Nanobody replacements against a 2Fe-2S ferredoxin-type domain-containing protein

Target, a 2Fe-2S ferredoxin-type domain-containing protein: MSDINISIIDRAGVTHSIVAPTDMSMNLMEIIRSYELAEEGTIGVCGGMAMCASCQVYVLEGAEKLHSMEDEEDAMLAEAYHVKDNSRLGCQIHITEELEGLAVEIAPYP

Starting nanobody, the first template, numbered sequentially: QVQLQESGGGLVQPGGSLRLSCIASGRTDSVPAMGWFRQVPGKERTFVSGIRLSNDKTYYVNSVKGRFTISRDRAKNTVYLQMNSLKPEDTAVYYCAALGRGGYDFYWGQGTQVTVSS

Here is the predicted structure of the unmutated complex.
């Protein structure tokens, strides 16, 4: 599997170009944490189980490449601050080769 | 503004059972979800089970599915974790957690030790 390029806008408005591995079973929340694109303790607090909104992102490009939102993600976003029409939980976005060129913005905290 | 108090931990043999309780007090009317995390010394706190308070939908990490059951008593503002078929790998400090309004912050209890040992 090859690495992909993704674009992430952090909470300060800074755009990062990230080369993400596709063969490590990682999700977008884990990428954000590993590249330290959000303050420690503010991203992925529930460990990727879709039980919190701390990994919320706004999908700017590549939304058509994502799996449909499952019930758990939808239920969490229905109660979340900062939700927009293009909101997804980063922990539910699994990094695959199909996501080349994905662009997201990390939602505000809190 | 949410306070959580756990109880029910202890020492148990493999295959045994424990029931954890978590009483919530304070401003609990806007809590979207409650649940349980656990922590082994030197490692991050990890999710075990949760319940969404708007619809009582339950969630479990794969390692506990079929063995643990989360439930709640609305009248007592209490969440329970029934832990059956306990394994040594379940040994940890168990923390009750309440998700803050808007879904970003958790309120935590003080933790209760669960030890599974022969």
């Amino acid at each position: 599997m090859s690495d992909i390029n993704i674009s992430i806008i952090d909470r300060a408005g800074v755009t990062h170009s990230i080369v993400a591995p596709t063969d490590m079973s990682m999700n977008l929340m884990e990428i954000i944490r590993s590249y330290e694109l959000a303050e420690e303790g503010t991203i992925g607090v529930c460990g990727g189980m879709a039980m919190c909104a701390s990994c919320q992102v706004y999908v700017l490009e590549g939304a058509e490449k994502l799996h449909s939102m499952e019930d758990e993600e939808d239920a969490m976003l229905a109660e979340a601050y900062h939700v927009k029409d293009n909101s997804r939980l980063g922990c539910q976005i699994h990094i695959t080769e199909e996501l080349e060129g994905l662009a997201v913005e990390i939602a505000p905290y809190p | 503004q949410v306070q959580l108090q756990e109880s029910g931990g202890g020492l148990v043999q493999p295959g045994g059972s424990l029931r954890l309780s978590c009483i919530a007090s304070g401003r609990t009317d806007s809590v979207p979800a409650m649940g349980w995390f656990r922590q082994v010394p030197g490692k991050e706190r990890t999710f075990v089970s949760g319940i969404r308070l708007s619809n009582d939908k339950t969630y479990y990490v794969n390692s506990v599915k079929g063995r643990f059951t989360i439930s709640r008593d609305r009248a007592k503002n209490t969440v329970y974790l029934q832990m059956n078929s306990l394994k040594p790998e379940d040994t940890a400090v168990y923390y009750c957690a309440a998700l803050g309004r808007g879904g970003y912050d958790f309120y935590w209890g003080q933790g209760t030790q669960v030890t599974v040992s022969s």

All the structures and binding outcomes described here were computed by a model; none was measured in a laboratory.

The first design carried a single replacement in CDR3, G102→L. In the template, G102 made a backbone-to-backbone hydrogen bond with the target's Y81. Predicted affinity fell sharply, and the template stayed as it was. The model could no longer place L102 against the target with any confidence. Glycine has no side chain, so a likely reason is that leucine's bulk did not fit where the loop ran close to Y81.

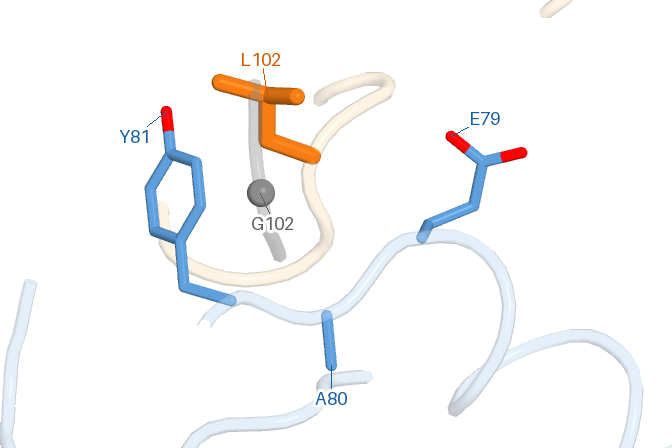
G102→L beside target residues E79, A80 and Y81, with the old side chain in gray, the new one in orange and the target in blue. Dashes in these pictures mark polar contacts in a single prediction; the description keeps to bonds found in a majority of the models.

The next design joined G102→L + D105→N, both in CDR3. G102 held its backbone hydrogen bond with Y81, while D105 formed a hydrogen bond with the target's Y109. This pair too was computed to be strongly unfavorable, and the template was kept. Neither new residue had a reliable position. Since G102→L alone had already brought a large predicted loss, this design says little about asparagine at 105.

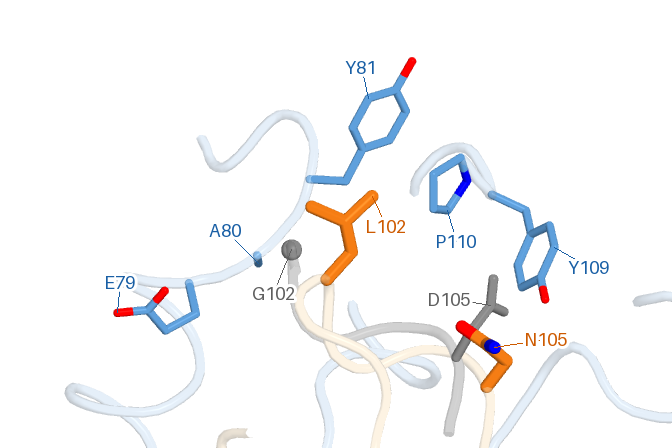
G102→L + D105→N, with target residues E79, A80, Y81, Y109 and P110.

Three replacements came together next: Y59→L in CDR2, and L99→P + R101→Y in CDR3. Y59 lay against the target's M51 and E72, L99 against C52 and M76, and R101 against Y81. By the model, the result was far less likely to bind, so the template did not change. No trustworthy contacts were predicted for any of the three new residues, and the design cannot show which replacement did the harm.

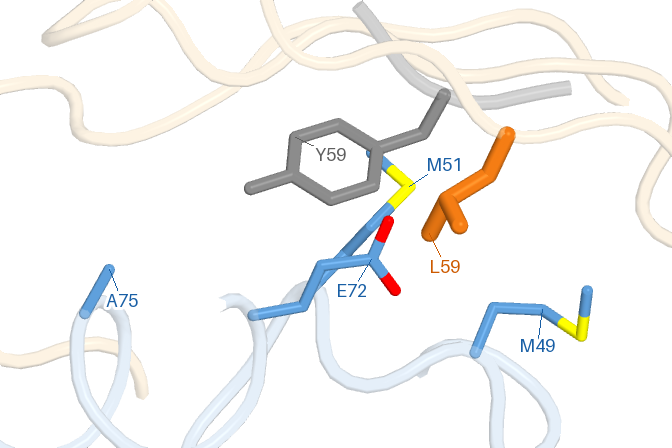
Y59→L, with target residues M49, M51, E72 and A75.

D105→L + F106→W changed two neighbors in CDR3. D105 had its hydrogen bond with Y109, and F106 sat against V45 and C52. Predicted affinity rose, and this design became the new template. L105 now lay against Y109 and P110, while W106 kept the contacts with V45 and C52. Elsewhere, Y59 reached M49 and the Y104 side chain gained a hydrogen bond to the backbone of A53, though S54 lost its hydrogen bond to E79. Nonpolar leucine probably suited the surface of Y109 and P110, but the gain belongs to the pair.

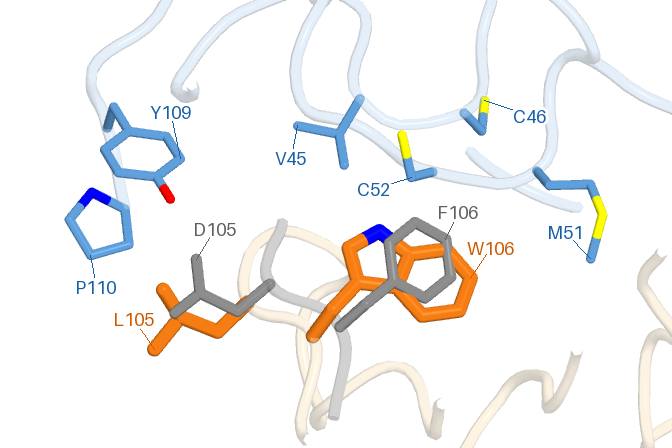
D105→L + F106→W, with target residues V45, C46, M51, C52, Y109 and P110.

P32→G + R101→Y was tried on that template. P32, in CDR1, only grazed the target's E79, and R101, in CDR3, rested against Y81. The design was computed to be far less favorable, and the template was retained. Neither G32 nor Y101 could be placed reliably. Tyrosine at 101 had now appeared in two designs with large predicted losses, but never alone, so its own effect remained open.

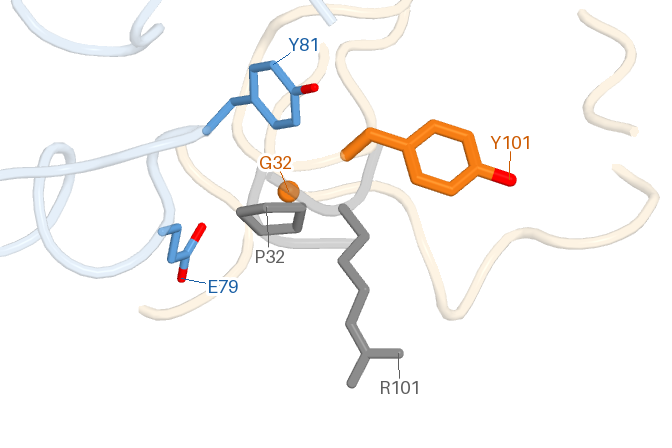
P32→G + R101→Y, with target residues E79 and Y81.

G50→L was a single replacement in CDR2, where G50 made slight contact with the target's M51. By the model, the leucine version was less likely to bind, and the template was not updated. The whole binder shifted in its predicted position, and L50 brushed A75 and M76 instead. P32 and F37 gained contacts with E79 and M51 respectively, but F37 left V45 and E44 exchanged its salt bridge with R33 for contact with M49. The added bulk at 50 may have pushed the binder out of its earlier placement.

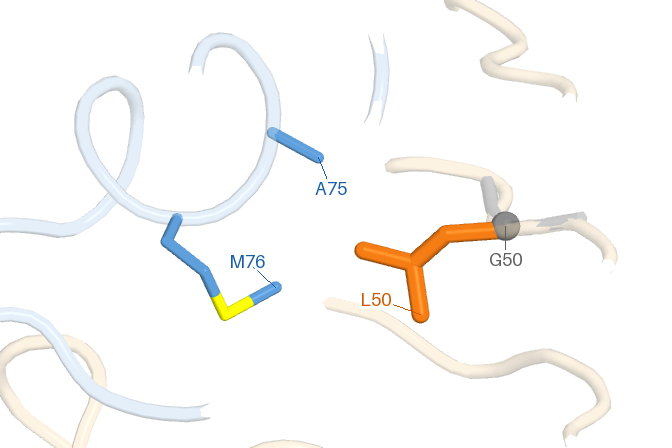
G50→L, with the old binder laid onto the new pose and target residues A75 and M76 drawn.

The next design combined P32→H in CDR1, K57→I in CDR2 and R101→K in CDR3. P32 just touched E79, K57 held a salt bridge with E72, and R101 lay against Y81. Predicted affinity was essentially unchanged, and the template stayed. H32 formed a hydrogen bond with E79, I57 had no lasting contact with the target, and K101 still met Y81. S54 regained its hydrogen bond to E79, but R52 lost one to the backbone of A50 and L99 moved off M76. Gains and losses may have offset each other; their separate sizes are unknown.

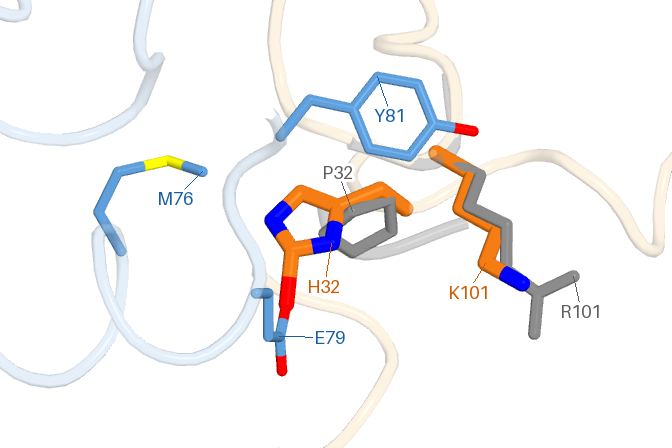
P32→H + R101→K, with target residues M76, E79 and Y81.

Y59→P was made alone in CDR2. Y59 lay against M49, M51 and E72. Predicted affinity rose, and the proline version became the new template. P59 kept the contacts with M49 and M51 but not the one with E72. P32 settled more fully against E79, while K57 lost its salt bridge with E72. The contacts do not clearly explain the gain, though they do show that a small nonpolar side chain was enough to cover the two methionines.

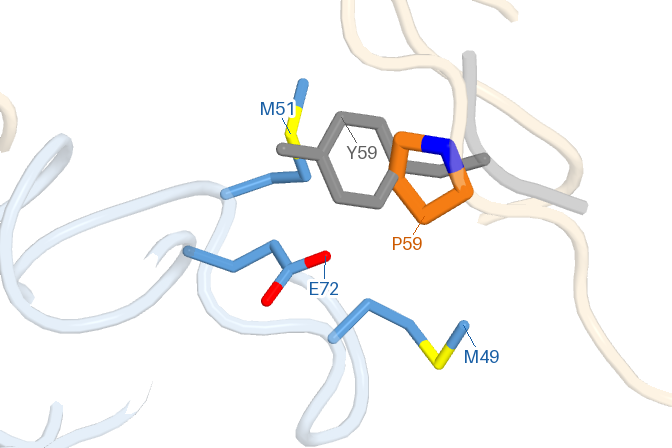
Y59→P, with target residues M49, M51 and E72.

P32→F put a large aromatic side chain in CDR1, where P32 lay against E79. The design was computed to be less favorable, and the template was kept. F32 touched both M76 and E79, and K57 regained its salt bridge with E72. However, R52 lost its salt bridge with E79 and its contact with A75, and L99 no longer met M76. Phenylalanine's size may have disturbed these neighbors, costing more than its own contacts returned.

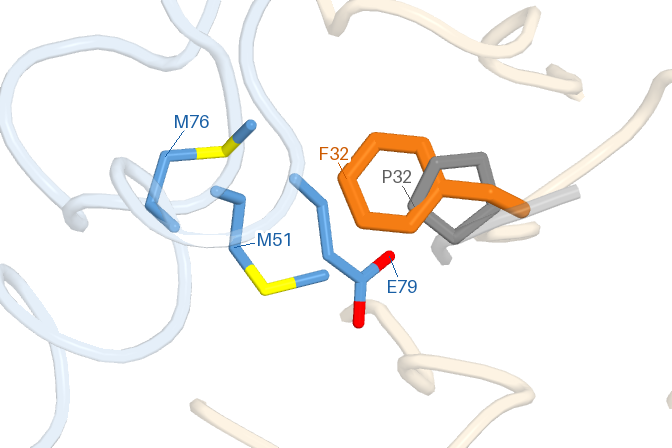
P32→F, with target residues M51, M76 and E79.

K57→R + R101→K exchanged one basic residue for another at each of two positions. K57, in CDR2, was only lightly in touch with E72, and R101, in CDR3, lay against Y81. The model saw no real difference in binding, and the template stood. R57 formed a salt bridge with E72, and K101 remained against Y81. Positive charge was kept at both positions, which may be why so little changed.

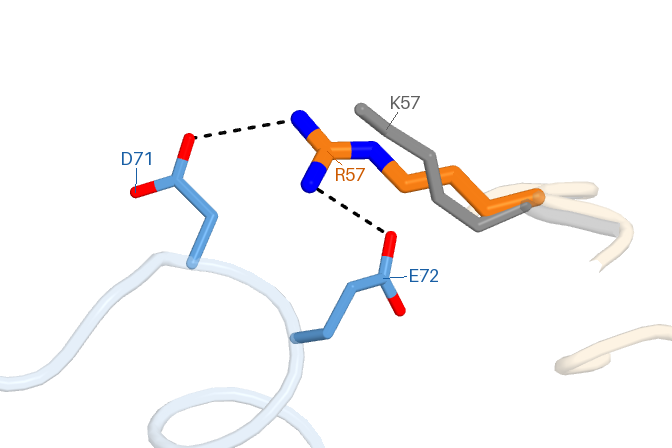
K57→R, with target residues D71 and E72.

G50→E returned to the CDR2 glycine that touched M51 lightly. By the model, the glutamate version was far less likely to bind, and it was not carried forward. No dependable position was found for E50. As with leucine, a side chain at 50 was probably too large for the space, and here it also brought a charge near nonpolar M51.

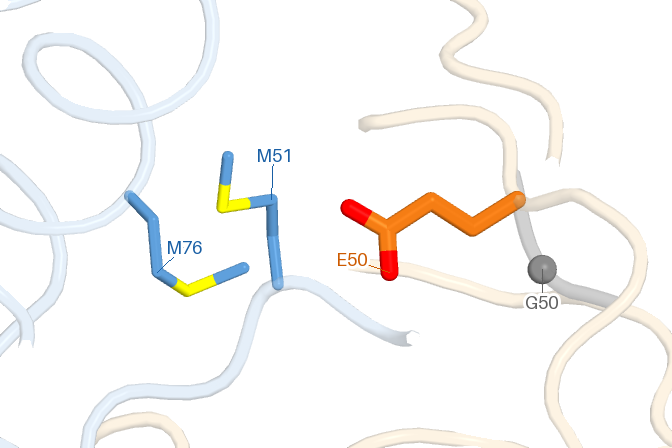
G50→E, with target residues M51 and M76.

I51→P + K57→R + W106→Y spanned CDR2 and CDR3. I51 made slight contact with M51, K57 with E72, and W106 lay against V45 and C52. Predicted affinity fell sharply, and the template held. P51 touched M51 as lightly as before, and R57 formed a salt bridge with E72. Y106 kept V45 and made a side-chain hydrogen bond to the backbone of M51, but lost C52. Also gone were F37's contact with V45, R52's salt bridge with E79 and Y104's hydrogen bond to the backbone of A53. The smaller aromatic ring at 106 may have filled the site less well, but proline at 51 could equally be to blame.

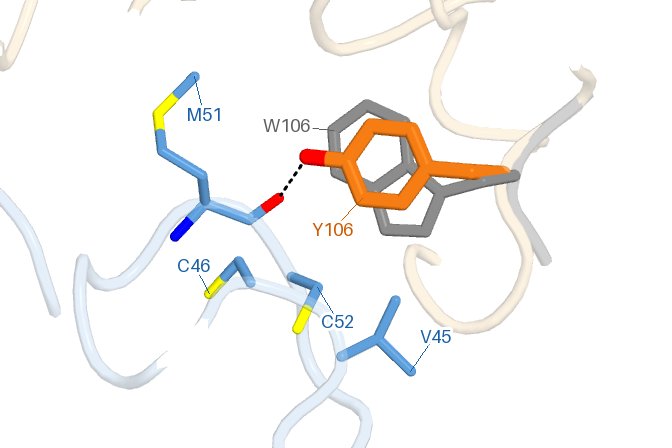
W106→Y, with target residues V45, C46, M51 and C52.

K57→N in CDR2 was combined with G100→A + R101→K in CDR3. K57 grazed E72, G100 had no lasting contact with the target, and R101 lay against Y81. This design was more likely to bind, by the model, and became the new template. N57 formed a hydrogen bond with E72 and lay against it, A100 still made no contact, and K101 touched Y81 only slightly. The polar asparagine seems a good partner for E72, but no design separated its effect from that of A100 or K101.

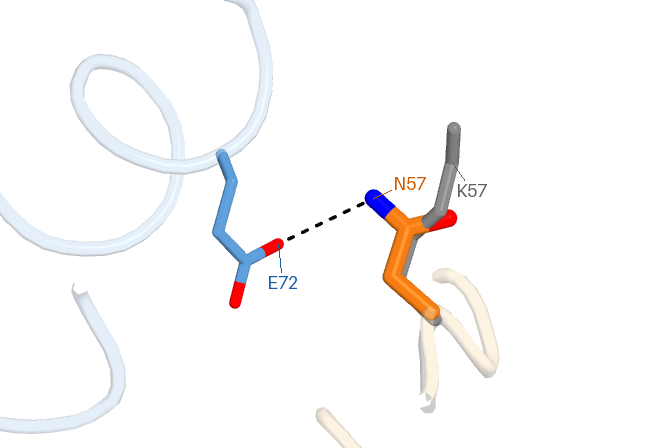
K57→N, with target residue E72.

S54→D + Y104→W followed. S54, in CDR2, touched E79 lightly. Y104, in CDR3, lay against A53, S54, Y81, H82, Y109 and P110, with side-chain hydrogen bonds to Q56 and to the backbone of A53. The pair was computed to be strongly unfavorable, and the template remained. D54 sat near E79, which has the same negative charge. W104 spread over A107 and P108 as well and bonded to the backbone of Y81, but lost both of Y104's hydrogen bonds. R52 also let go of A75 and the backbone of A50. Charge repulsion at 54 and the lost bonds at 104 are both plausible causes.

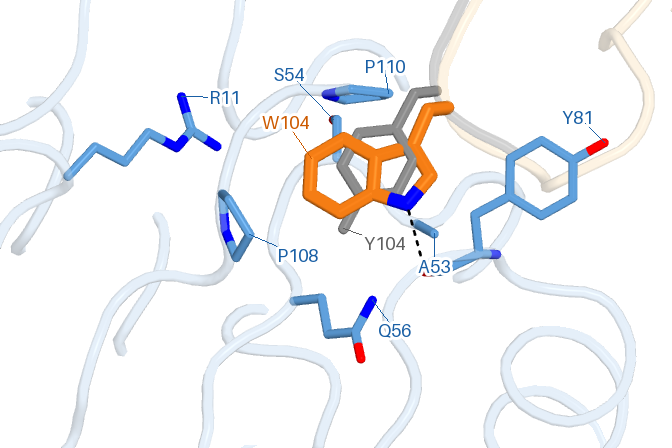
Y104→W, with target residues R11, A53, S54, Q56, Y81, P108 and P110.

G103→R was a single replacement in CDR3, where G103 made a backbone-to-backbone hydrogen bond with A53. Predicted affinity dropped by a large margin, so the template was unchanged. R103 had no reliable placement. Its long side chain was probably too big for a position where the backbone ran so close to the target.

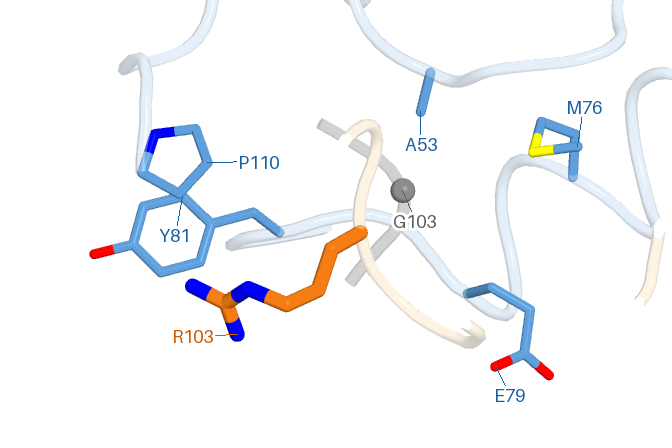
G103→R, with target residues A53, M76, E79, Y81 and P110.

P32→S + R52→S + Y104→H changed one residue in each CDR. P32 lay against E79. R52 formed salt bridges with E72 and E79, a side-chain hydrogen bond to the backbone of A50, and contacts with A75 and M76. Y104 had the broad set of contacts described above. By the model, the design was far less likely to bind, and the template was kept. None of the new residues was placed with confidence. Serine cannot replace arginine's charge, which may have mattered, but the three effects cannot be told apart.

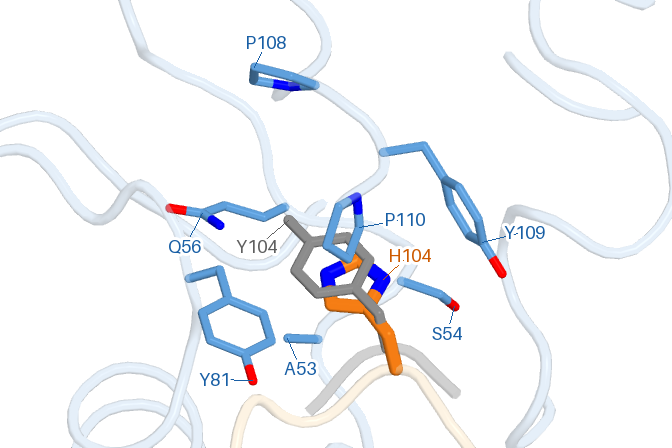
Y104→H, with target residues A53, S54, Q56, Y81, P108, Y109 and P110.

M34→F + R52→L + G102→F also touched all three CDRs. M34 had no lasting contact with the target, R52 had its salt bridges with E72 and E79, and G102 had its backbone hydrogen bond with Y81. Predicted affinity fell steeply, and the template was not replaced. F34 grazed M51, L52 lay against M51 and A75, and F102 met A80, Y81 and P110. Both salt bridges and the G102 backbone bond were gone. Leucine could not offer the charge that R52 had set against two glutamates, a likely part of the loss.

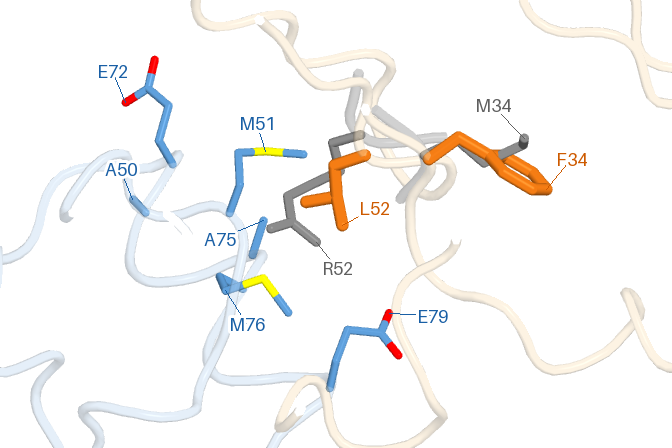
M34→F + R52→L, with target residues A50, M51, E72, A75, M76 and E79.

The best design overall was therefore the one that introduced N57, A100 and K101, on top of P59, L105 and W106. It was predicted to bind far better than the starting nanobody.

Best design: QVQLQESGGGLVQPGGSLRLSCIASGRTDSVPAMGWFRQVPGKERTFVSGIRLSNDNTPYVNSVKGRFTISRDRAKNTVYLQMNSLKPEDTAVYYCAALAKGGYLWYWGQGTQVTVSS

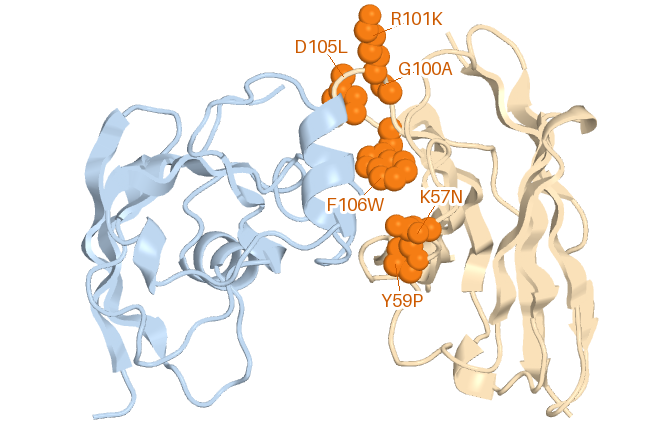
The whole complex, with the target in pale blue, the binder in pale orange and the side chains that differ from the start as orange spheres.

For this target, the predictions favor a binder that meets both its acidic helix residues and its nonpolar loops. At 52, they favor arginine, facing E72 and E79; both designs without it fared much worse, though other replacements came with it. At 57, asparagine suits E72, with the doubt that it was never tested alone. At 59, compact proline beside M49 and M51 is favored over tyrosine. In CDR3, L99 covers C52 and M76, leucine at 105 suits Y109 and P110, and tryptophan at 106 suits V45 and C52, the last two having been credited only as a pair. Y104 joins a broad aromatic contact to hydrogen bonds, and neither tryptophan nor histidine appeared in a favorable design there.

The clearest warnings come from single replacements: keep glycine at 50, 102 and 103, and avoid phenylalanine at 32, where proline fits against E79. An acidic residue at 54, close to E79, also looks unwise, though it was tried only alongside a change at 104.